Designing a minibinder against a MerR family regulator

A binder for this site on a MerR family transcriptional regulator from Acidithiobacillus faces a mixed surface. Leucines and alanines, which favor burial, lie beside charged side chains that need water or a polar partner.

The target sequence is: MVSPPITVIEAELLEEGDFCFDFPHFCTLLHCAEGEAVQLVRYGVIHPEGSGPQHWRFRSLDLYRARLSRRLSRDLEIDMAGAALAVDLLERLRGWKL

The starting minibinder, 83 residues long, is: PEGLTPEEAFEAAIELFVKTIIRIMKKNRVGPLGIDVDELDRDTREGLAREGYTQAEIDAFVALFISLFRESMEAYREREAAQ

Predicted complex (target, then binder):
Amino acid sequence: MVSPPITVIEAELLEEGDFCFDFPHFCTLLHCAEGEAVQLVRYGVIHPEGSGPQHWRFRSLDLYRARLSRRLSRDLEIDMAGAALAVDLLERLRGWKL
Amino acid sequence: PEGLTPEEAFEAAIELFVKTIIRIMKKNRVGPLGIDVDELDRDTREGLAREGYTQAEIDAFVALFISLFRESMEAYREREAAQ
């Protein structure tokens, strides 16, 4: 089982490998404060390239992961560490289909 | 489980596993690093059995789920240690 969801495939085909958002634009698109986005990076929900916030570049996948994490945290009433684990496992397991 | 394609059954099993992780963290008041893997294994097997999965499905799914959970935990520990 090796097929990811169609939406993930389309994102990878159109924008995969492109780090197209800097930090301020990413926060604007996510509708969050910069401090919240820094926590998302620290907990491993999103994985920007760059040595620090001034140089971070984000992919569309990072935006998807951030939105999913916030939804899980809210709907399941879990902290960010729990949401980060859930997002990571969902991705790994869904990408591992035989 | 009745009425599901193999793909749907696998996806439902994944969701059950993730929900079990969250329930254990809330019940025991622990973060991800405090999850007892034996408890997660047992609770996931019990949940899948309750949903009508065969023993063969349970064995295959839980082996995979626990393996990937351990990989996620190792990656998480390494990321924390690097910071």
């Amino acid at each position: 089982m090796v097929s990811p969801p169609i939406t993930v495939i389309e994102a990878e085909l159109l924008e995969e490998g492109d780090f197209c958002f800097d930090f301020p634009h990413f926060c604007t698109l996510l509708h969050c404060a910069e401090g919240e986005a820094v926590q998302l990076v620290r907990y491993g929900v999103i994985h920007p390239e760059g040595s620090g916030p001034q140089h971070w570049r984000f992919r569309s996948l990072d935006l998807y992961r951030a939105r999913l994490s916030r939804r899980l945290s809210r709907d399941l009433e879990i902290d960010m560490a729990g949401a980060a684990l859930a997002v990571d496992l969902l991705e790994r397991l869904r990408g591992w289909k035989l | 489980p009745e009425g599901l394609t193999p793909e749907e059954a696998f996806e439902a099993a994944i969701e059950l596993f993730v929900k079990t992780i969250i329930r254990i963290m809330k019940k025991n008041r622990v973060g991800p690093l405090g999850i007892d893997v034996d408890e997660l294994d047992r609770d996931t097997r019990e949940g899948l059995a309750r949903e009508g999965y065969t023993q063969a499905e349970i064995d295959a799914f839980v082996a995979l789920f626990i393996s990937l959970f351990r990989e996620s935990m190792e990656a998480y520990r390494e990321r924390e240690a690097a910071q």

All structures and changes in binding here are computed predictions, unconfirmed by measurement. Each candidate makes one substitution in the binder and is compared with the best design so far.

Q: Binder F10, in helix 1, rests against target K97. What does F10I do?

A: It is predicted to impair binding. The complex cannot be modelled reliably, so contacts offer no explanation.

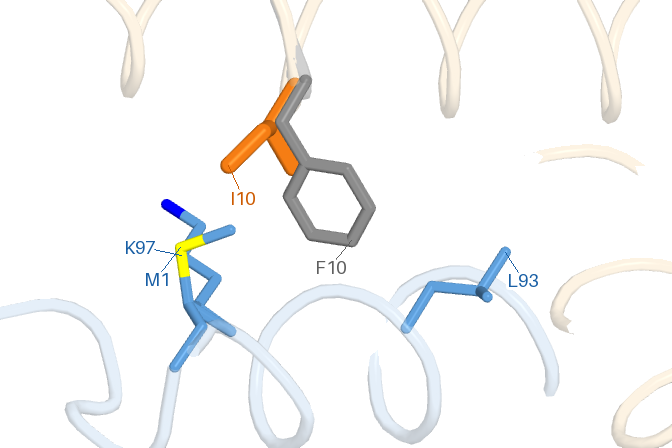
F10I overlaid on the earlier pose near target M1, L93 and K97, with the old side chain gray, the new one orange and target residues blue. These views use one predicted model apiece and draw its polar contacts as dashes; the text follows the consensus of the predictions, so the two can differ.

Q: In helix 3, F65 lies against target L93. How does F65E fare?

A: This substitution is expected to hurt. No dependable bound arrangement emerges, plausibly because burying a charge against leucine is costly.

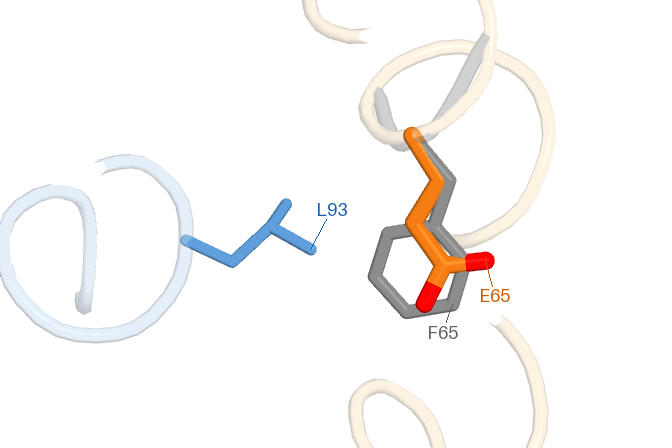
F65E overlaid on the earlier pose, beside target L93.

Q: L68, also in helix 3, meets target R92, L93 and W96. What follows from L68V?

A: Binding is predicted to improve, and V68 is carried forward. Valine keeps the same partners, while binder M73 loses target L85. A compact side chain may fit more easily here.

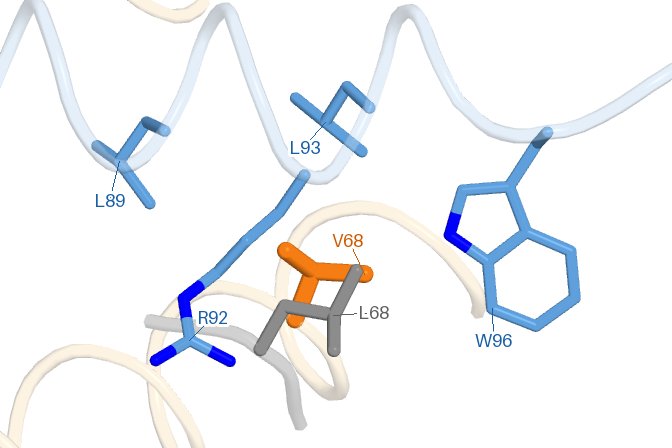
L68V with target L89, R92, L93 and W96.

Q: F10 now only grazes target L93 and W96. What about F10M?

A: Predicted binding is about unchanged, so F10 stays. Methionine makes no lasting target contact. The earlier isoleucine may therefore have suffered from branching near the backbone more than from lacking a ring.

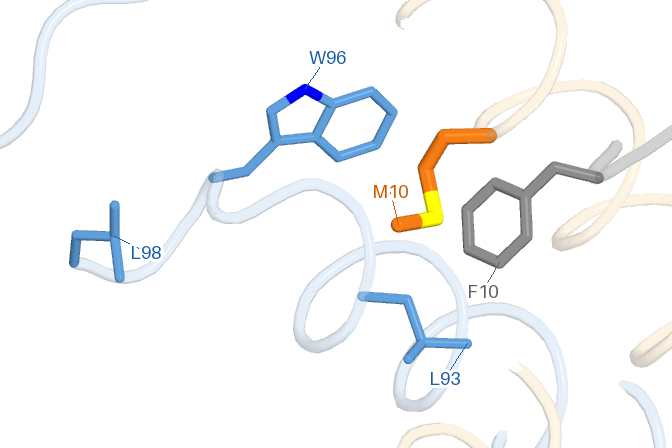
F10M with target L93, W96 and L98.

Q: P32, in a binder loop, sits against target A81 and L85. What happens with P32V?

A: It is expected to hurt. Valine keeps L85 but loses A81, and contacts shift elsewhere. Proline's rigid ring probably helps shape the loop.

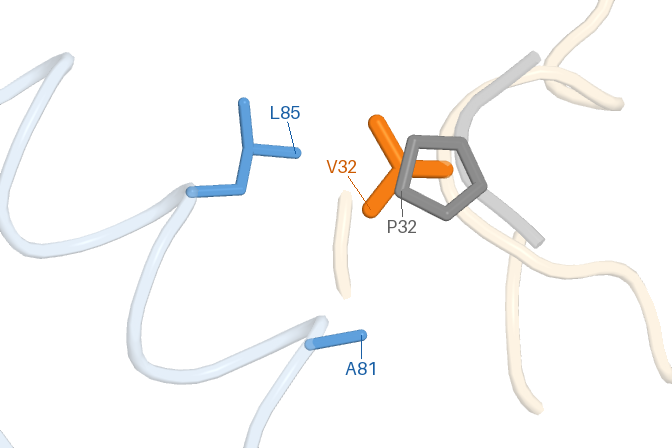
P32V with target A81 and L85.

Q: E71 in helix 3 forms a salt bridge with target R92. How does E71L compare?

A: Leucine is predicted to impair binding. It scarcely reaches R92, although binder S72, M73 and R79 gain contacts. The cost could lie in the lost charge pair or in exposing a greasy side chain.

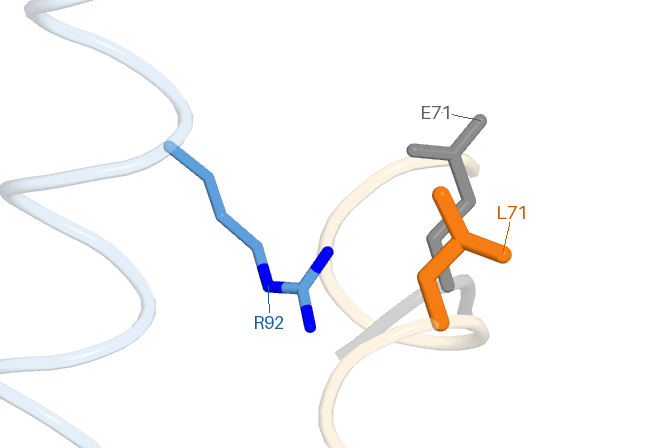
E71L beside target R92.

Q: K19 in helix 1 has no consistent target partner. What does K19L bring?

A: It is expected to help, and L19 joins the best design so far. Leucine reaches target L76, likely extending the nonpolar interface.

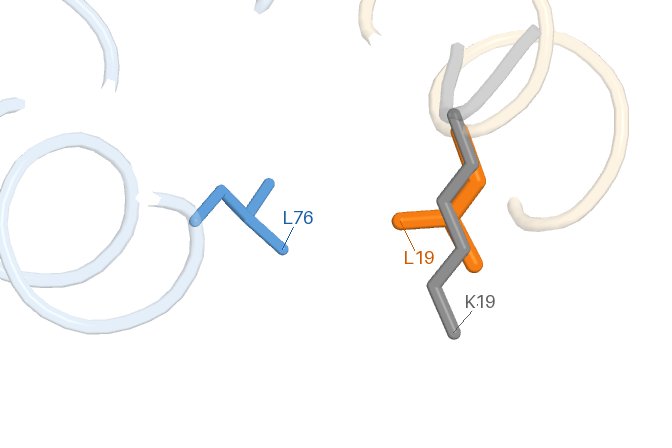
K19L beside target L76.

Q: F69 in helix 3 touches target L89. What is the effect of F69W?

A: The substitution is predicted to impair binding. Tryptophan still meets L89, but binder L64 loses target L93, suggesting that the larger ring displaces the helix.

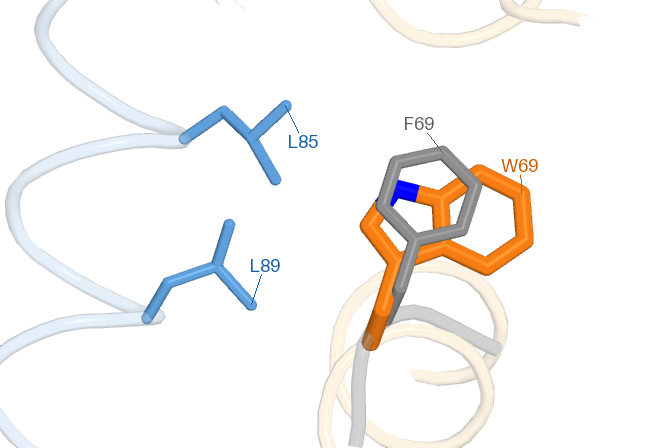
F69W with target L85 and L89.

Q: Binder E71 still pairs with target R92. What happens with E71G?

A: Little change in binding is expected, and E71 stays. Glycine hardly contacts R92, which gains a hydrogen bond from binder S72. The salt bridge thus appears dispensable, pointing to leucine itself as the earlier problem.

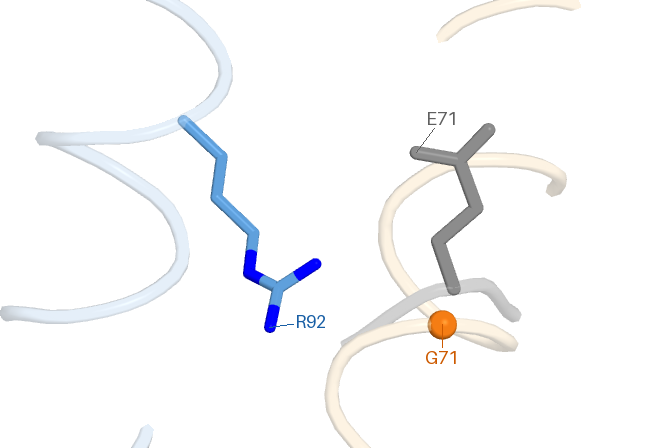
E71G beside target R92.

Q: K26 in helix 1 hydrogen-bonds to the backbone of target L76 and E77. How does K26L fare?

A: It is expected to hurt. Leucine settles against target I78, and binder I14 and M25 gain contacts, but this apparently cannot replace the hydrogen bonds.

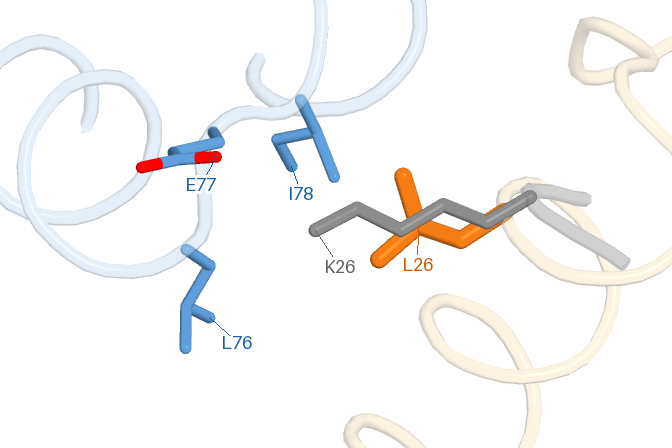
K26L with target L76, E77 and I78.

Q: What if K26Y replaces that same backbone-bonding lysine?

A: Tyrosine is predicted to impair binding severely. It finds no stable target partner, seemingly giving up the hydrogen bonds without even leucine's packing in return.

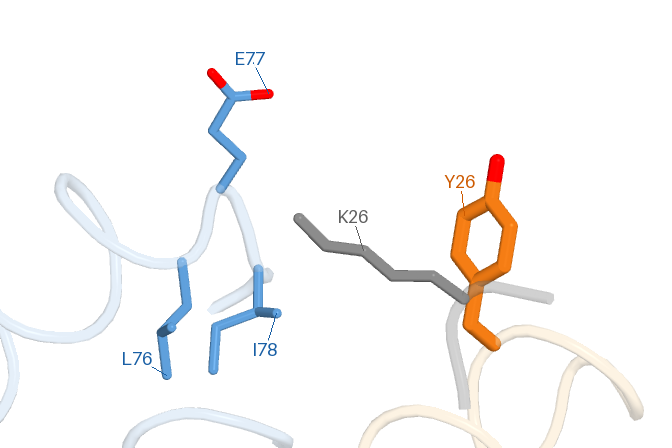
K26Y with target L76, E77 and I78.

Q: V18 in helix 1 nestles against target A86 and L90. What does V18T do?

A: This is expected to hurt greatly. Threonine retains A86 but loses L90. Although shaped like valine, it swaps a methyl for a hydroxyl, which is probably poorly satisfied in these nonpolar surroundings.

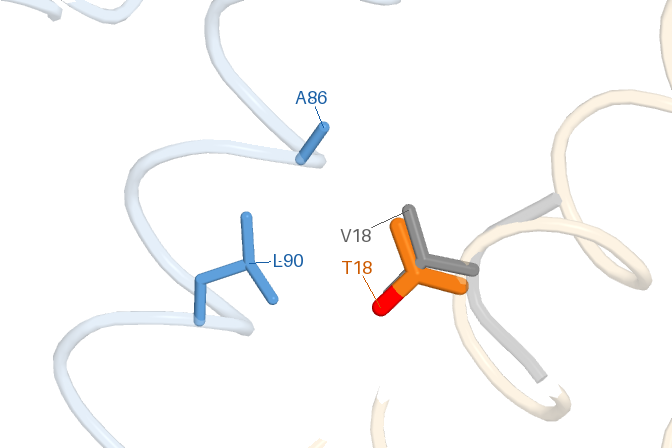
V18T with target A86 and L90.

Q: Binder L19 leans on target L76. How does L19V compare?

A: Valine is predicted to impair binding. The contact disappears, presumably because the side chain is too short.

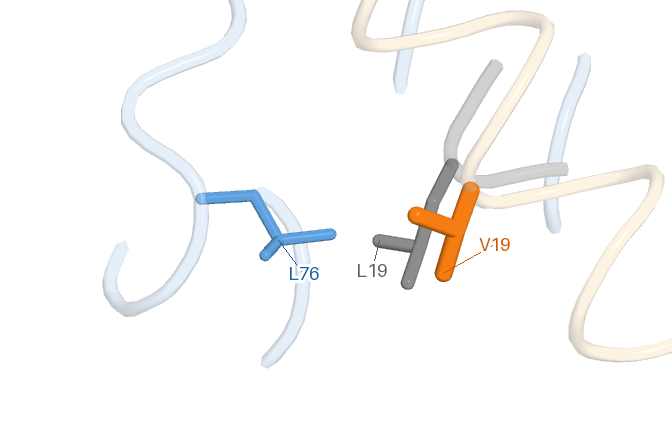
L19V beside target L76.

Q: I21 in helix 1 just brushes target L85 and L89. What comes of I21F?

A: It is expected to hurt. The ring presses against target L85, A86 and L89, and other contacts form, but binder L64 loses target L93. The added bulk may shift how the binder sits.

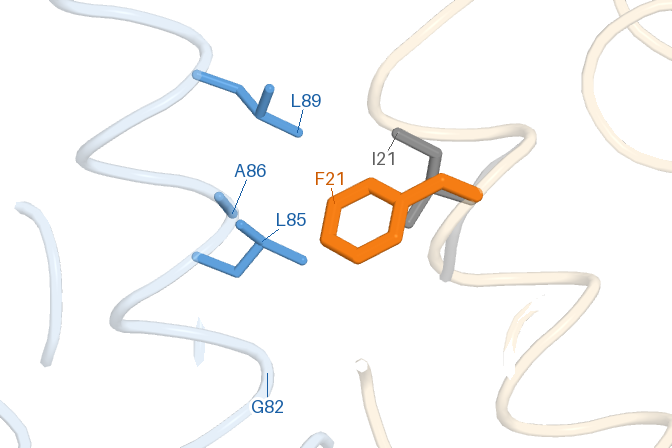
I21F with target G82, L85, A86 and L89.

Q: S72 in helix 3 hydrogen-bonds to target D88 and touches L89. What about S72M?

A: The change is predicted to impair binding. Methionine lies against target D88, L89 and R92, and binder I14 and Y76 gain contacts, while L64 again loses target L93. Crowding, or the loss of serine's hydrogen bond, may outweigh the gains.

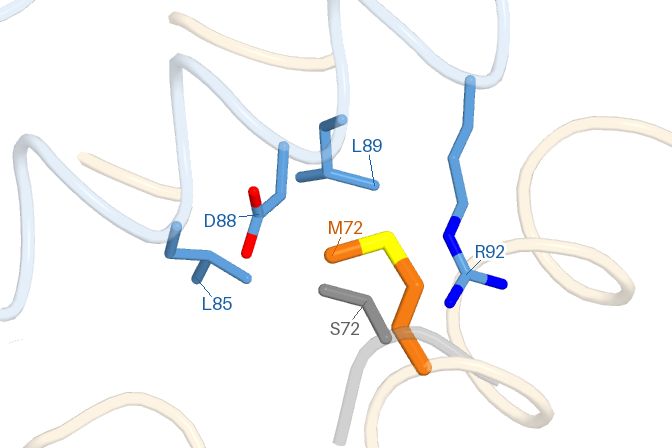
S72M with target L85, D88, L89 and R92.

Q: Binder Y76, in helix 3, skims target A81. What does Y76M do?

A: It is predicted to improve binding, and M76 is kept. Methionine meets target L85, though binder F69 loses target L89. A flexible nonpolar chain likely conforms better to this patch.

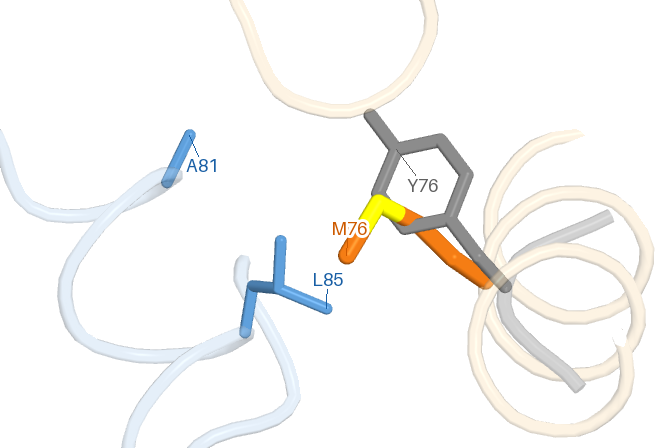
Y76M with target A81 and L85.

Q: Binder I21 remains in faint contact with target L85 and L89. How does I21V fare?

A: It is expected to make little difference, so I21 stays. Valine engages both leucines, and binder M25 and F69 gain contacts, yet the extra packing brings no evident benefit.

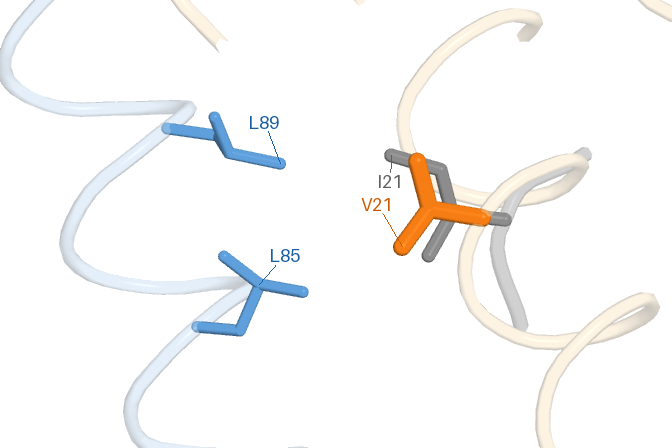
I21V with target L85 and L89.

Q: Loop residue P32 still contacts target A81 and L85. What does P32V do with binder L19 and M76 present?

A: Here it is expected to hurt badly. Valine again loses A81, and binder M73 loses target L85, although F69 regains target L89. The loop appears to need proline in both settings.

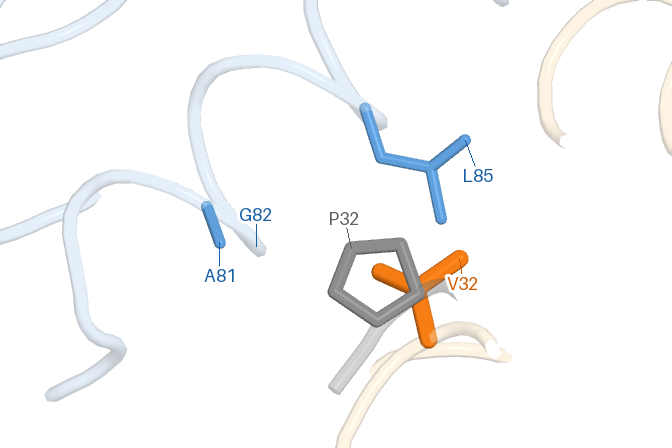
P32V with target A81, G82 and L85.

The best design overall combines L68V, K19L and Y76M, and is predicted to bind far better than the start.

Its sequence is: PEGLTPEEAFEAAIELFVLTIIRIMKKNRVGPLGIDVDELDRDTREGLAREGYTQAEIDAFVALFISVFRESMEAMREREAAQ

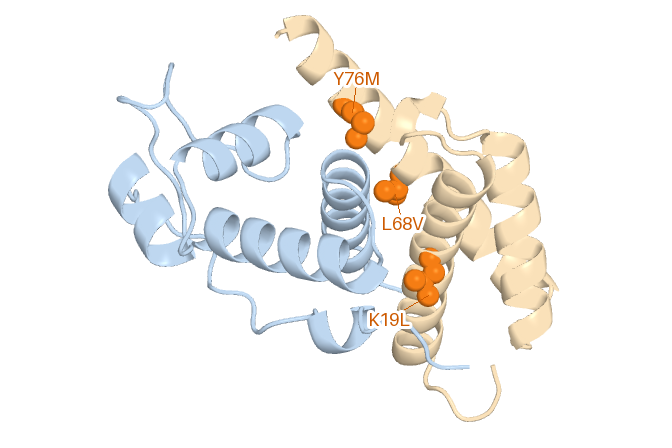
The final complex, with the target pale blue, the binder pale orange and the substituted side chains L19, V68 and M76 as orange spheres.

The predictions favor a closely fitted nonpolar face. On binder helix 1, that means valine at 18 against target A86 and L90, and leucine at 19 to reach target L76. On helix 3, it means phenylalanine at 65 and compact valine at 68 against target L93, with methionine at 76 against target L85. Proline suits loop position 32. The favored polar contacts run from binder K26 to the target backbone and from binder S72 to target D88, whereas the salt bridge from binder E71 seems optional.

The predictions argue against a hydroxyl at binder position 18, a negative charge at 65, isoleucine at 10, leucine at 71, and extra bulk at 21, 69 or 72, even where that bulk adds contacts.